Mutations in a minibinder against a DksA/TraR zinc finger protein

The target is a zinc finger DksA/TraR C4-type domain-containing protein from Micrococcales.

Target sequence, possibly one domain of the protein: MDDVSQNSDVARDRAEQLASRRRDARAQLKEVESELAALRRSREGTADDDEHDPDGVPLSEQWSRLEGLRLARTEALVGIDEAAERMERGEGGRCRRCGAPIASARLAARPEATTCIDCAP

Starting minibinder sequence: QSEEKERLKLKYDATLIKIEETYEELLIAQKSKKTSKKEIDKVYFRLKRLEKEKRETMKKVKKA

Computed backbone of the complex, before any changes:
Amino acid sequence: MDDVSQNSDVARDRAEQLASRRRDARAQLKEVESELAALRRSREGTADDDEHDPDGVPLSEQWSRLEGLRLARTEALVGIDEAAERMERGEGGRCRRCGAPIASARLAARPEATTCIDCAP
Amino acid sequence: QSEEKERLKLKYDATLIKIEETYEELLIAQKSKKTSKKEIDKVYFRLKRLEKEKRETMKKVKKA
Repeated sequence: MDDVSQNSDVARDRAEQLASRRRDARAQLKEVESELAALRRSREGTADDDEHDPDGVPLSEQWSRLEGLRLARTEALVGIDEAAERMERGEGGRCRRCGAPIASARLAARPEATTCIDCAP
Repeated sequence: QSEEKERLKLKYDATLIKIEETYEELLIAQKSKKTSKKEIDKVYFRLKRLEKEKRETMKKVKKA
């Protein structure tokens, strides 16, 4: 069994990029969830008066921003996993909607891309 | 035609890079005890502008 001539070097480079992106996104998500938990504890604590501008300022904005970040990082992780799965099937270089090759420059910038630019939402 | 689309794709990719850099910046700001919420707000606002630019650039790519 000889498998020397596949695109293993290209797939390995992209797989390393995806792993790095996954590590970054997981770290970001953990930090956001930690901040959400800390904010929740601050509101349940015994001294809950002044923690972050109790004069009616942006606690709700703080929650909303953190929830938006949590969603964005969760969606990034889903996209990374989908791209990795397609790579394992040998489909990582093709658009999932039209089947055309995905430009290499696009994959370099967004290794998690699963569509060509024309099919992107 | 092909050159215009290529230019727009490059702009789109550059915008994606700036968005990722801004996410990293936001994470650093959130971890710092010294970063005010107003500073975090400025980074978040910049991120929203970049996301809008990304969407507008994609519309142009699809028309090119």

The structures and binding effects described here may be plausible, but all are computed rather than measured.

The first trial makes the mutation Lys9Ser in the binder's first helix, and the result is a far better predicted binder. Both the lysine and the serine lie against target Ile117. New contacts appear elsewhere: binder Tyr12 and Lys62 hydrogen-bond to the target backbone at Pro121 and Asp118, respectively, and binder Lys31 meets target Glu35. A small side chain may let the helix settle more closely against the target. This design becomes the template, the best so far, on which further mutations are made.

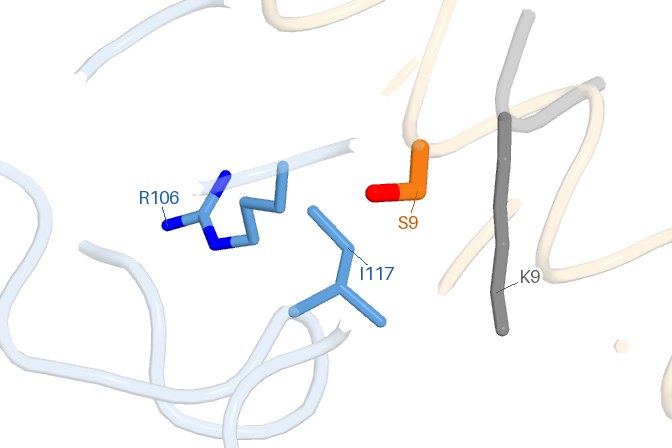
Lys9Ser, with the old side chain in gray, the new one in orange, and target Arg106 and Ile117 in blue. These views use one predicted model apiece and draw its polar contacts as dashes; the text counts only contacts that most of the models share.

Leu27Val, farther along the first helix, ranks lower than the template. Leucine touches target Glu31, Val32 and Leu69, whereas valine no longer reaches Glu31. The shorter side chain probably fills this space less well, and its branching next to the backbone also suits a helix less. Leu27 stays.

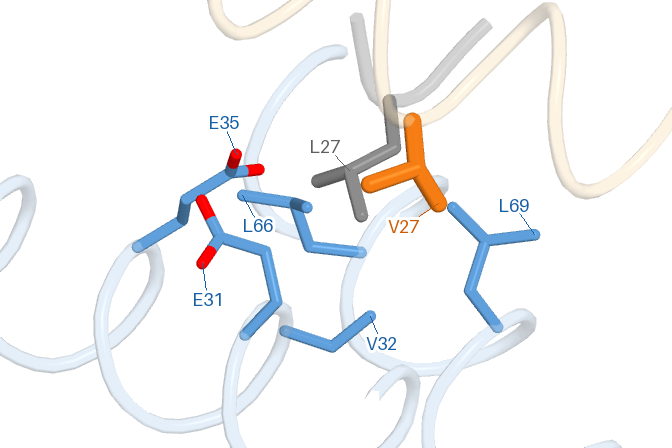
Leu27Val among target Glu31, Val32, Glu35, Leu66 and Leu69.

Tyr23Glu, also in the first helix, is expected to enhance affinity greatly. Tyrosine rests on target Leu69 and Ala72. Glutamate gives up Ala72 but stays against Leu69 and forms a salt bridge with target Arg73, while binder Glu20 gains one with target Arg21. The likely advantage is that glutamate's carbon chain can still cover the leucine while its carboxylate pairs with a nearby positive charge. Glu23 joins Ser9 in the template.

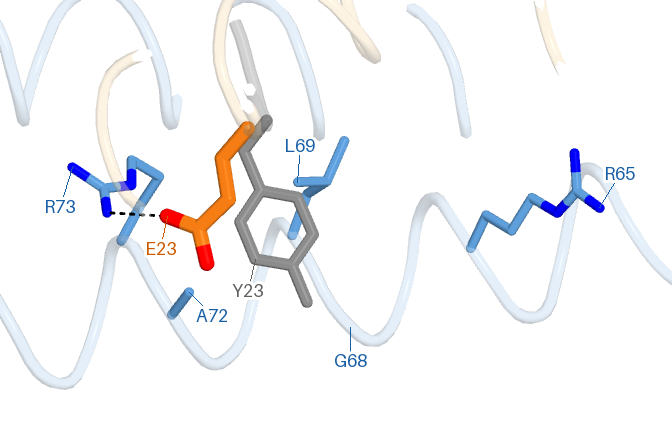
Tyr23Glu beside target Leu69, Ala72 and Arg73.

With Lys62His, near the end of the binder's second helix, the predicted effect is neutral. Histidine makes a hydrogen bond to the backbone of target Asp118, just as lysine does, although binder Ile17 loses touch with target Ala109. Both side chains can donate a hydrogen bond, which may be why they are interchangeable here. The template is unchanged.

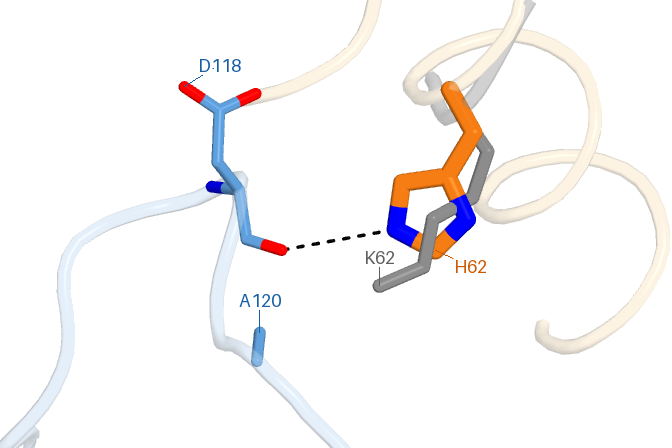
Lys62His with target Asp118 and Ala120.

Lys62Arg, at the same position, ranks about level with the template. The hydrogen bond moves along the target backbone from Asp118 to Ala120, and binder Tyr12 loses its contact with that alanine. This position seems to accept donors of quite different shapes without favoring any of those tried. Lys62 is kept.

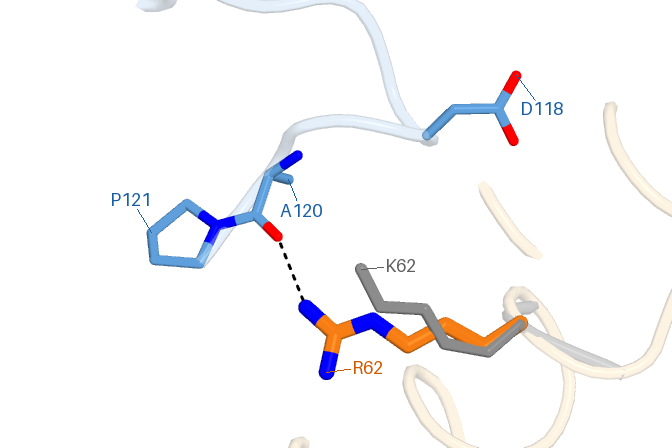
Lys62Arg with target Asp118, Ala120 and Pro121.

In the first helix, Ile17Ser is expected to leave affinity much as it is. A nonpolar contact with target Ala109 gives way to a hydrogen bond from the serine to target Arg110. That arginine also changes its salt-bridge partner on the binder from Asp13 to Glu20. The gains and losses plausibly cancel, so a new hydrogen bond need not mean a net improvement. The template retains Ile17.

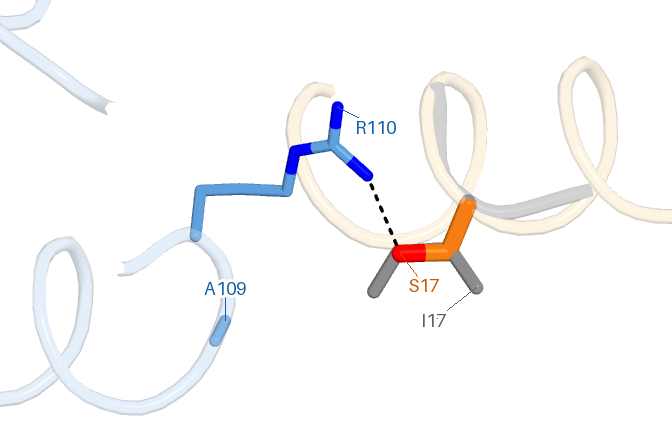
Ile17Ser next to target Ala109 and Arg110.

Leu27Tyr gives a far poorer predicted binder. In the current template, the leucine sits against target Val32 and Leu69. Tyrosine touches these as well as target Glu31, Glu35 and Leu66, but the neighboring binder Leu26 comes away from Leu69. The ring may be too bulky for the site, wedging the helices apart even as it touches more residues. The mutation is dropped.

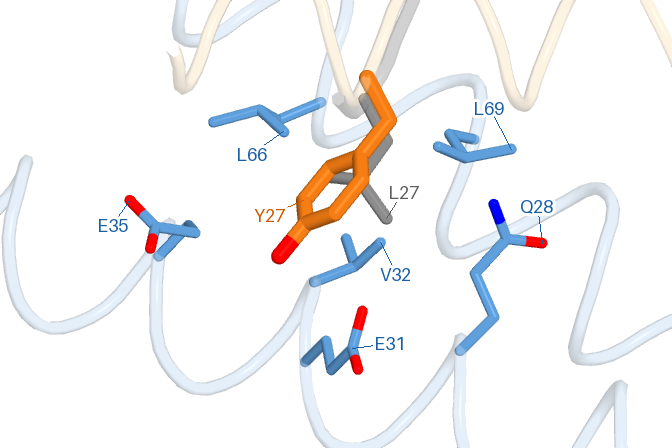
Leu27Tyr among target Glu31, Val32, Glu35, Leu66 and Leu69.

The next trial is Asp13Glu, in the first helix, and its predicted effect is negative. Aspartate forms salt bridges with target Arg106 and Arg110. Glutamate keeps the bridge to Arg106 but only lies alongside target Ala109 and Arg110, and binder Glu20 takes over the pairing with Arg110.

Nearby, binder Lys5 loses target Ile117, and binder Tyr12 loses target Ala120 and its hydrogen bond to Pro121. Contacts gained from binder Met58 to target Ile117 and from binder Lys62 to the backbone of target Ala120 apparently do not compensate. Since the charge is the same, the extra methylene probably disturbs the fit. Asp13 remains.

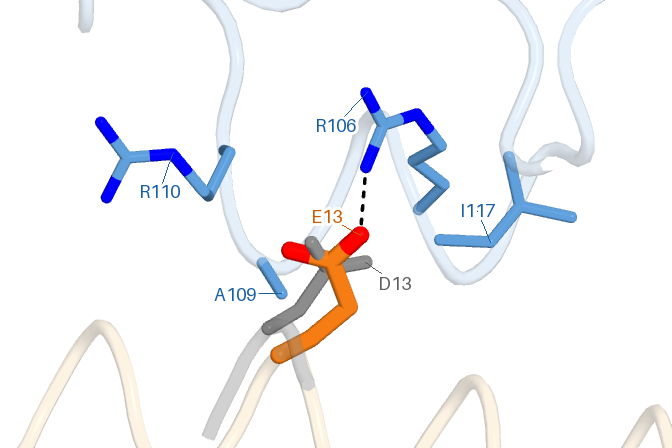
Asp13Glu with target Arg106, Ala109, Arg110 and Ile117.

Met58Leu, in the second helix, makes little difference to the ranking. Either side chain leans on target Ala120. Binder Lys62 gains a hydrogen bond to that alanine's backbone, while binder Ile17 parts from target Ala109. A hydrophobic residue of similar size seems to serve equally well, and the template keeps Met58.

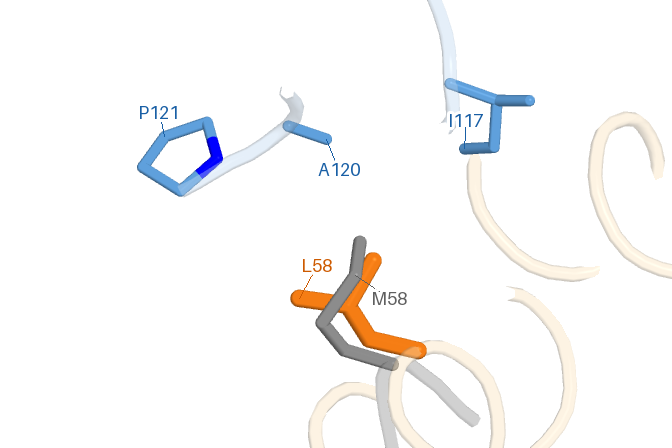
Met58Leu near target Ile117, Ala120 and Pro121.

Glu24Leu, in the first helix, yields an equally good predicted binder. Glutamate only grazes target Gln28, and leucine makes fuller contact with it. Laying a hydrophobic group against a polar side chain, perhaps at the edge of the interface, appears to add little. The mutation is not carried forward.

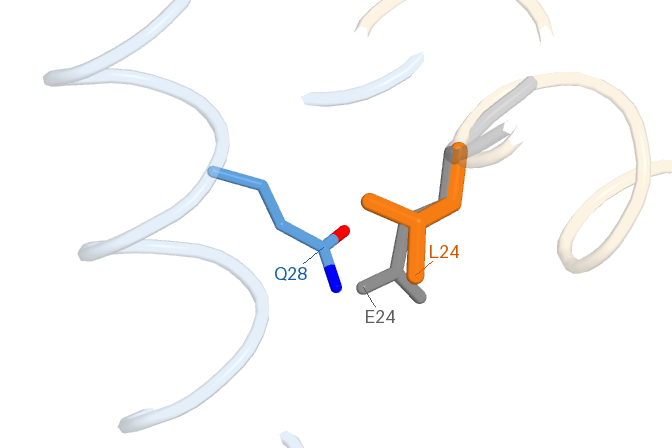
Glu24Leu opposite target Gln28.

The following trial combines Glu24His in the first helix with Val61Lys in the second, and the pair is expected to reduce affinity sharply. Histidine meets target Gln28 more fully than glutamate does. Valine sits firmly against target Ile117, but lysine hardly reaches it. Binder Lys5 and Tyr12 also lose Ile117, and Tyr12 leaves target Ala120. Disrupted packing around Ile117 is a plausible cause, though this trial alone cannot separate the mutations. Neither is kept.

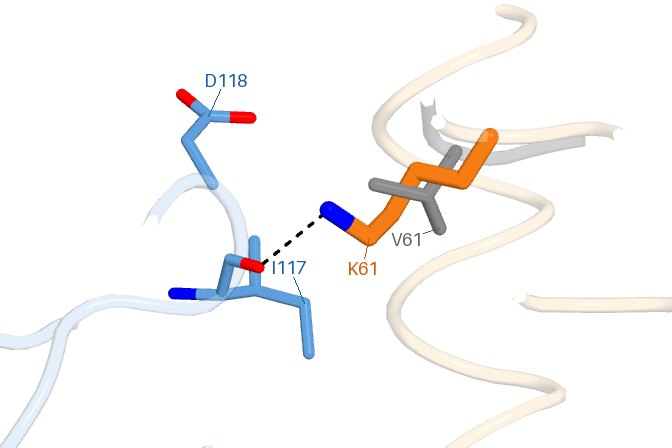
Val61Lys in the double mutant, with target Ile117 and Asp118.

Val61Lys on its own ranks far lower than the template, so it is enough to produce a large loss without Glu24His. Here the lysine does contact target Ile117 and even hydrogen-bonds to its backbone. However, binder Lys5 again loses Ile117, binder Tyr12 loses target Ala120, and binder Asp13 no longer pairs with target Arg110. Both trials suggest that a long, charged side chain unsettles a patch where compact, nonpolar valine fits well. Val61 stays.

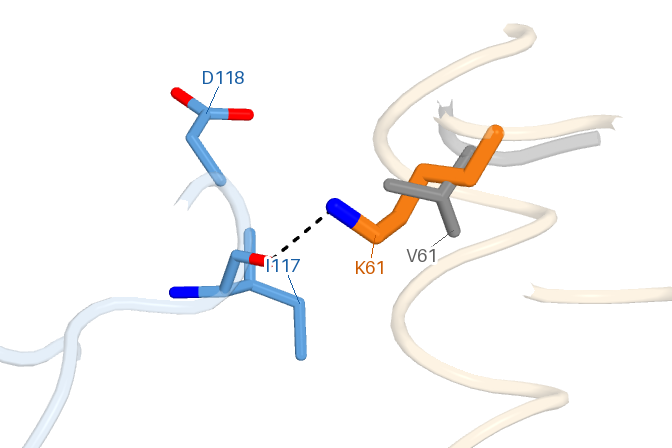
Val61Lys alone, with target Ile117 and Asp118.

For Leu27Trp, the predicted effect is strongly negative. Tryptophan keeps leucine's contacts with target Val32 and Leu69, extends to target Glu31, Glu35 and Leu66, and donates a hydrogen bond to Glu31. Binder Lys37 picks up target Pro58, while binder Lys31 loses target Glu35. The added contacts do not explain the drop, but crowding would, as with tyrosine. Since valine also ranks lower, the site appears suited to the size and shape of leucine, which is retained.

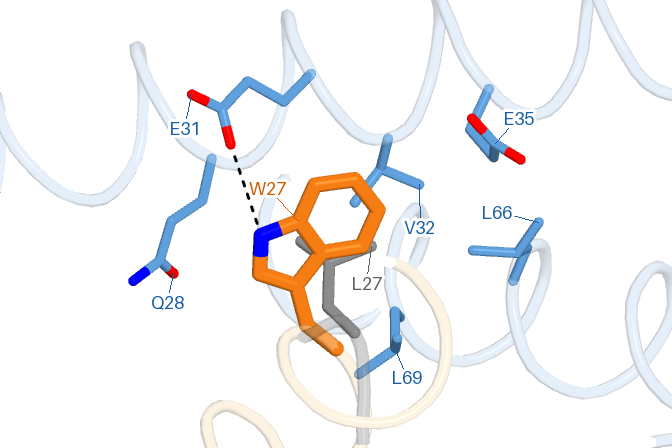
Leu27Trp among target Glu31, Val32, Glu35, Leu66 and Leu69.

Leu16His and Gln30Met, made together in the first helix, give a better predicted binder. Histidine lies along target Arg110 as leucine does and adds a hydrogen bond to it. Glutamine touches only target Arg65, whereas methionine also reaches target Gln62 and Leu66, where its flexible, nonpolar chain can cover the leucine and the carbon portions of the polar residues. The hydrogen bond, the wider packing or both may be responsible, as neither mutation is tested alone. Both enter the template.

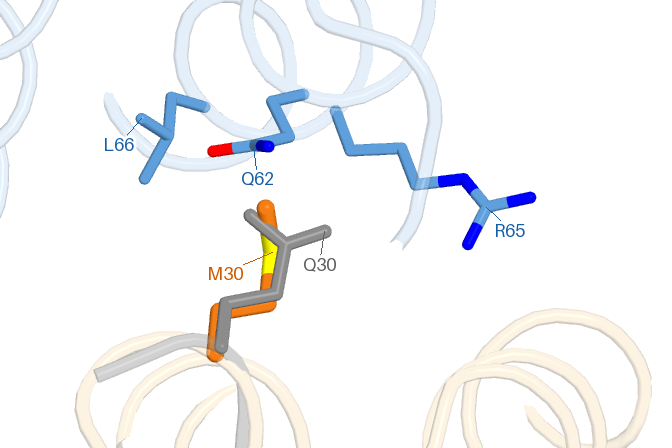
Gln30Met with target Gln62, Arg65 and Leu66.

Tyr44Phe, in the second helix, ranks about the same as this new template. Both rings lie against target Arg65, a common arrangement for an aromatic residue and an arginine. The tyrosine hydroxyl therefore seems to contribute little. Tyr44 is left in place.

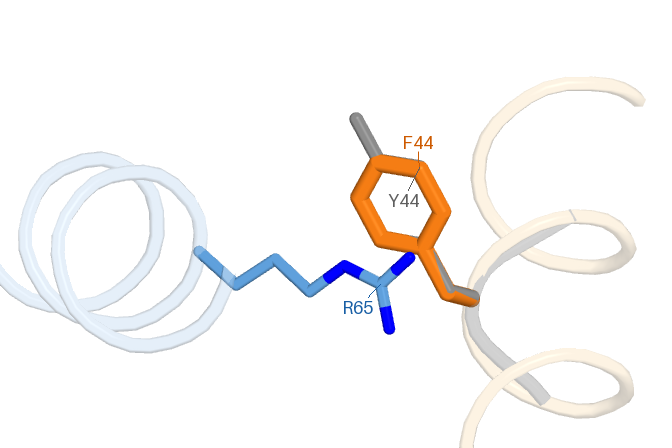
Tyr44Phe beside target Arg65.

Tyr44Leu is expected to reduce affinity. Leucine still touches target Arg65, but binder Asp41 loses its salt bridge to that arginine, and a new one from binder Lys37 to target Glu61 apparently does not make up for the change. A flat ring, whether tyrosine or phenylalanine, may offer a cation–π interaction and hold Arg65 in position for Asp41, which leucine seems unable to do. The mutation is set aside.

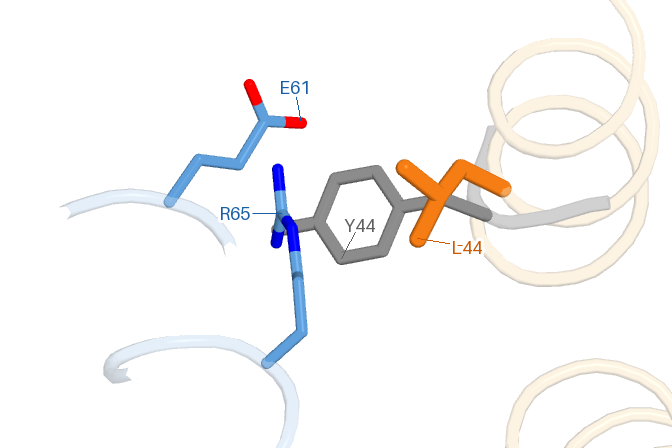
Tyr44Leu with target Glu61 and Arg65.

The best design overall carries Lys9Ser, Leu16His, Tyr23Glu and Gln30Met. It ranks far higher than the starting design, and its interface is predicted with confidence.

Final sequence: QSEEKERLSLKYDATHIKIEETEEELLIAMKSKKTSKKEIDKVYFRLKRLEKEKRETMKKVKKA

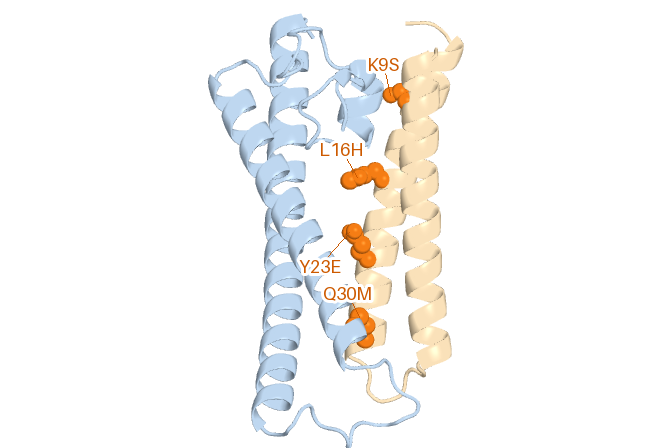
The whole final complex, with the target in pale blue, the binder in pale orange and the side chains that differ from the start as orange spheres.

Against this target, the predictions favor a close fit around Ile117 and Ala120. On the binder, that means a small residue such as serine at position 9 and a compact, nonpolar valine at 61, with Lys5 and Tyr12 able to keep their contacts. They also favor acidic partners for the target's arginines: binder Asp13 for Arg106 and Arg110, binder Glu23 for Arg73, and probably binder Asp41 for Arg65. Leucine is the preferred residue of those tried at binder position 27, against target Val32 and Leu69, and an aromatic ring is preferred at 44, against target Arg65. Binder His16 and Met30 are favored as a pair, while positions 17, 24, 58 and 62 tolerate the single substitutions tried without benefit.

The predictions argue against lysine at binder position 9 or 61, the longer acid at 13, valine or a large aromatic at 27, and leucine in place of the ring at 44. Overall, they favor side chains that match the local space and charge while leaving their neighbors' contacts intact.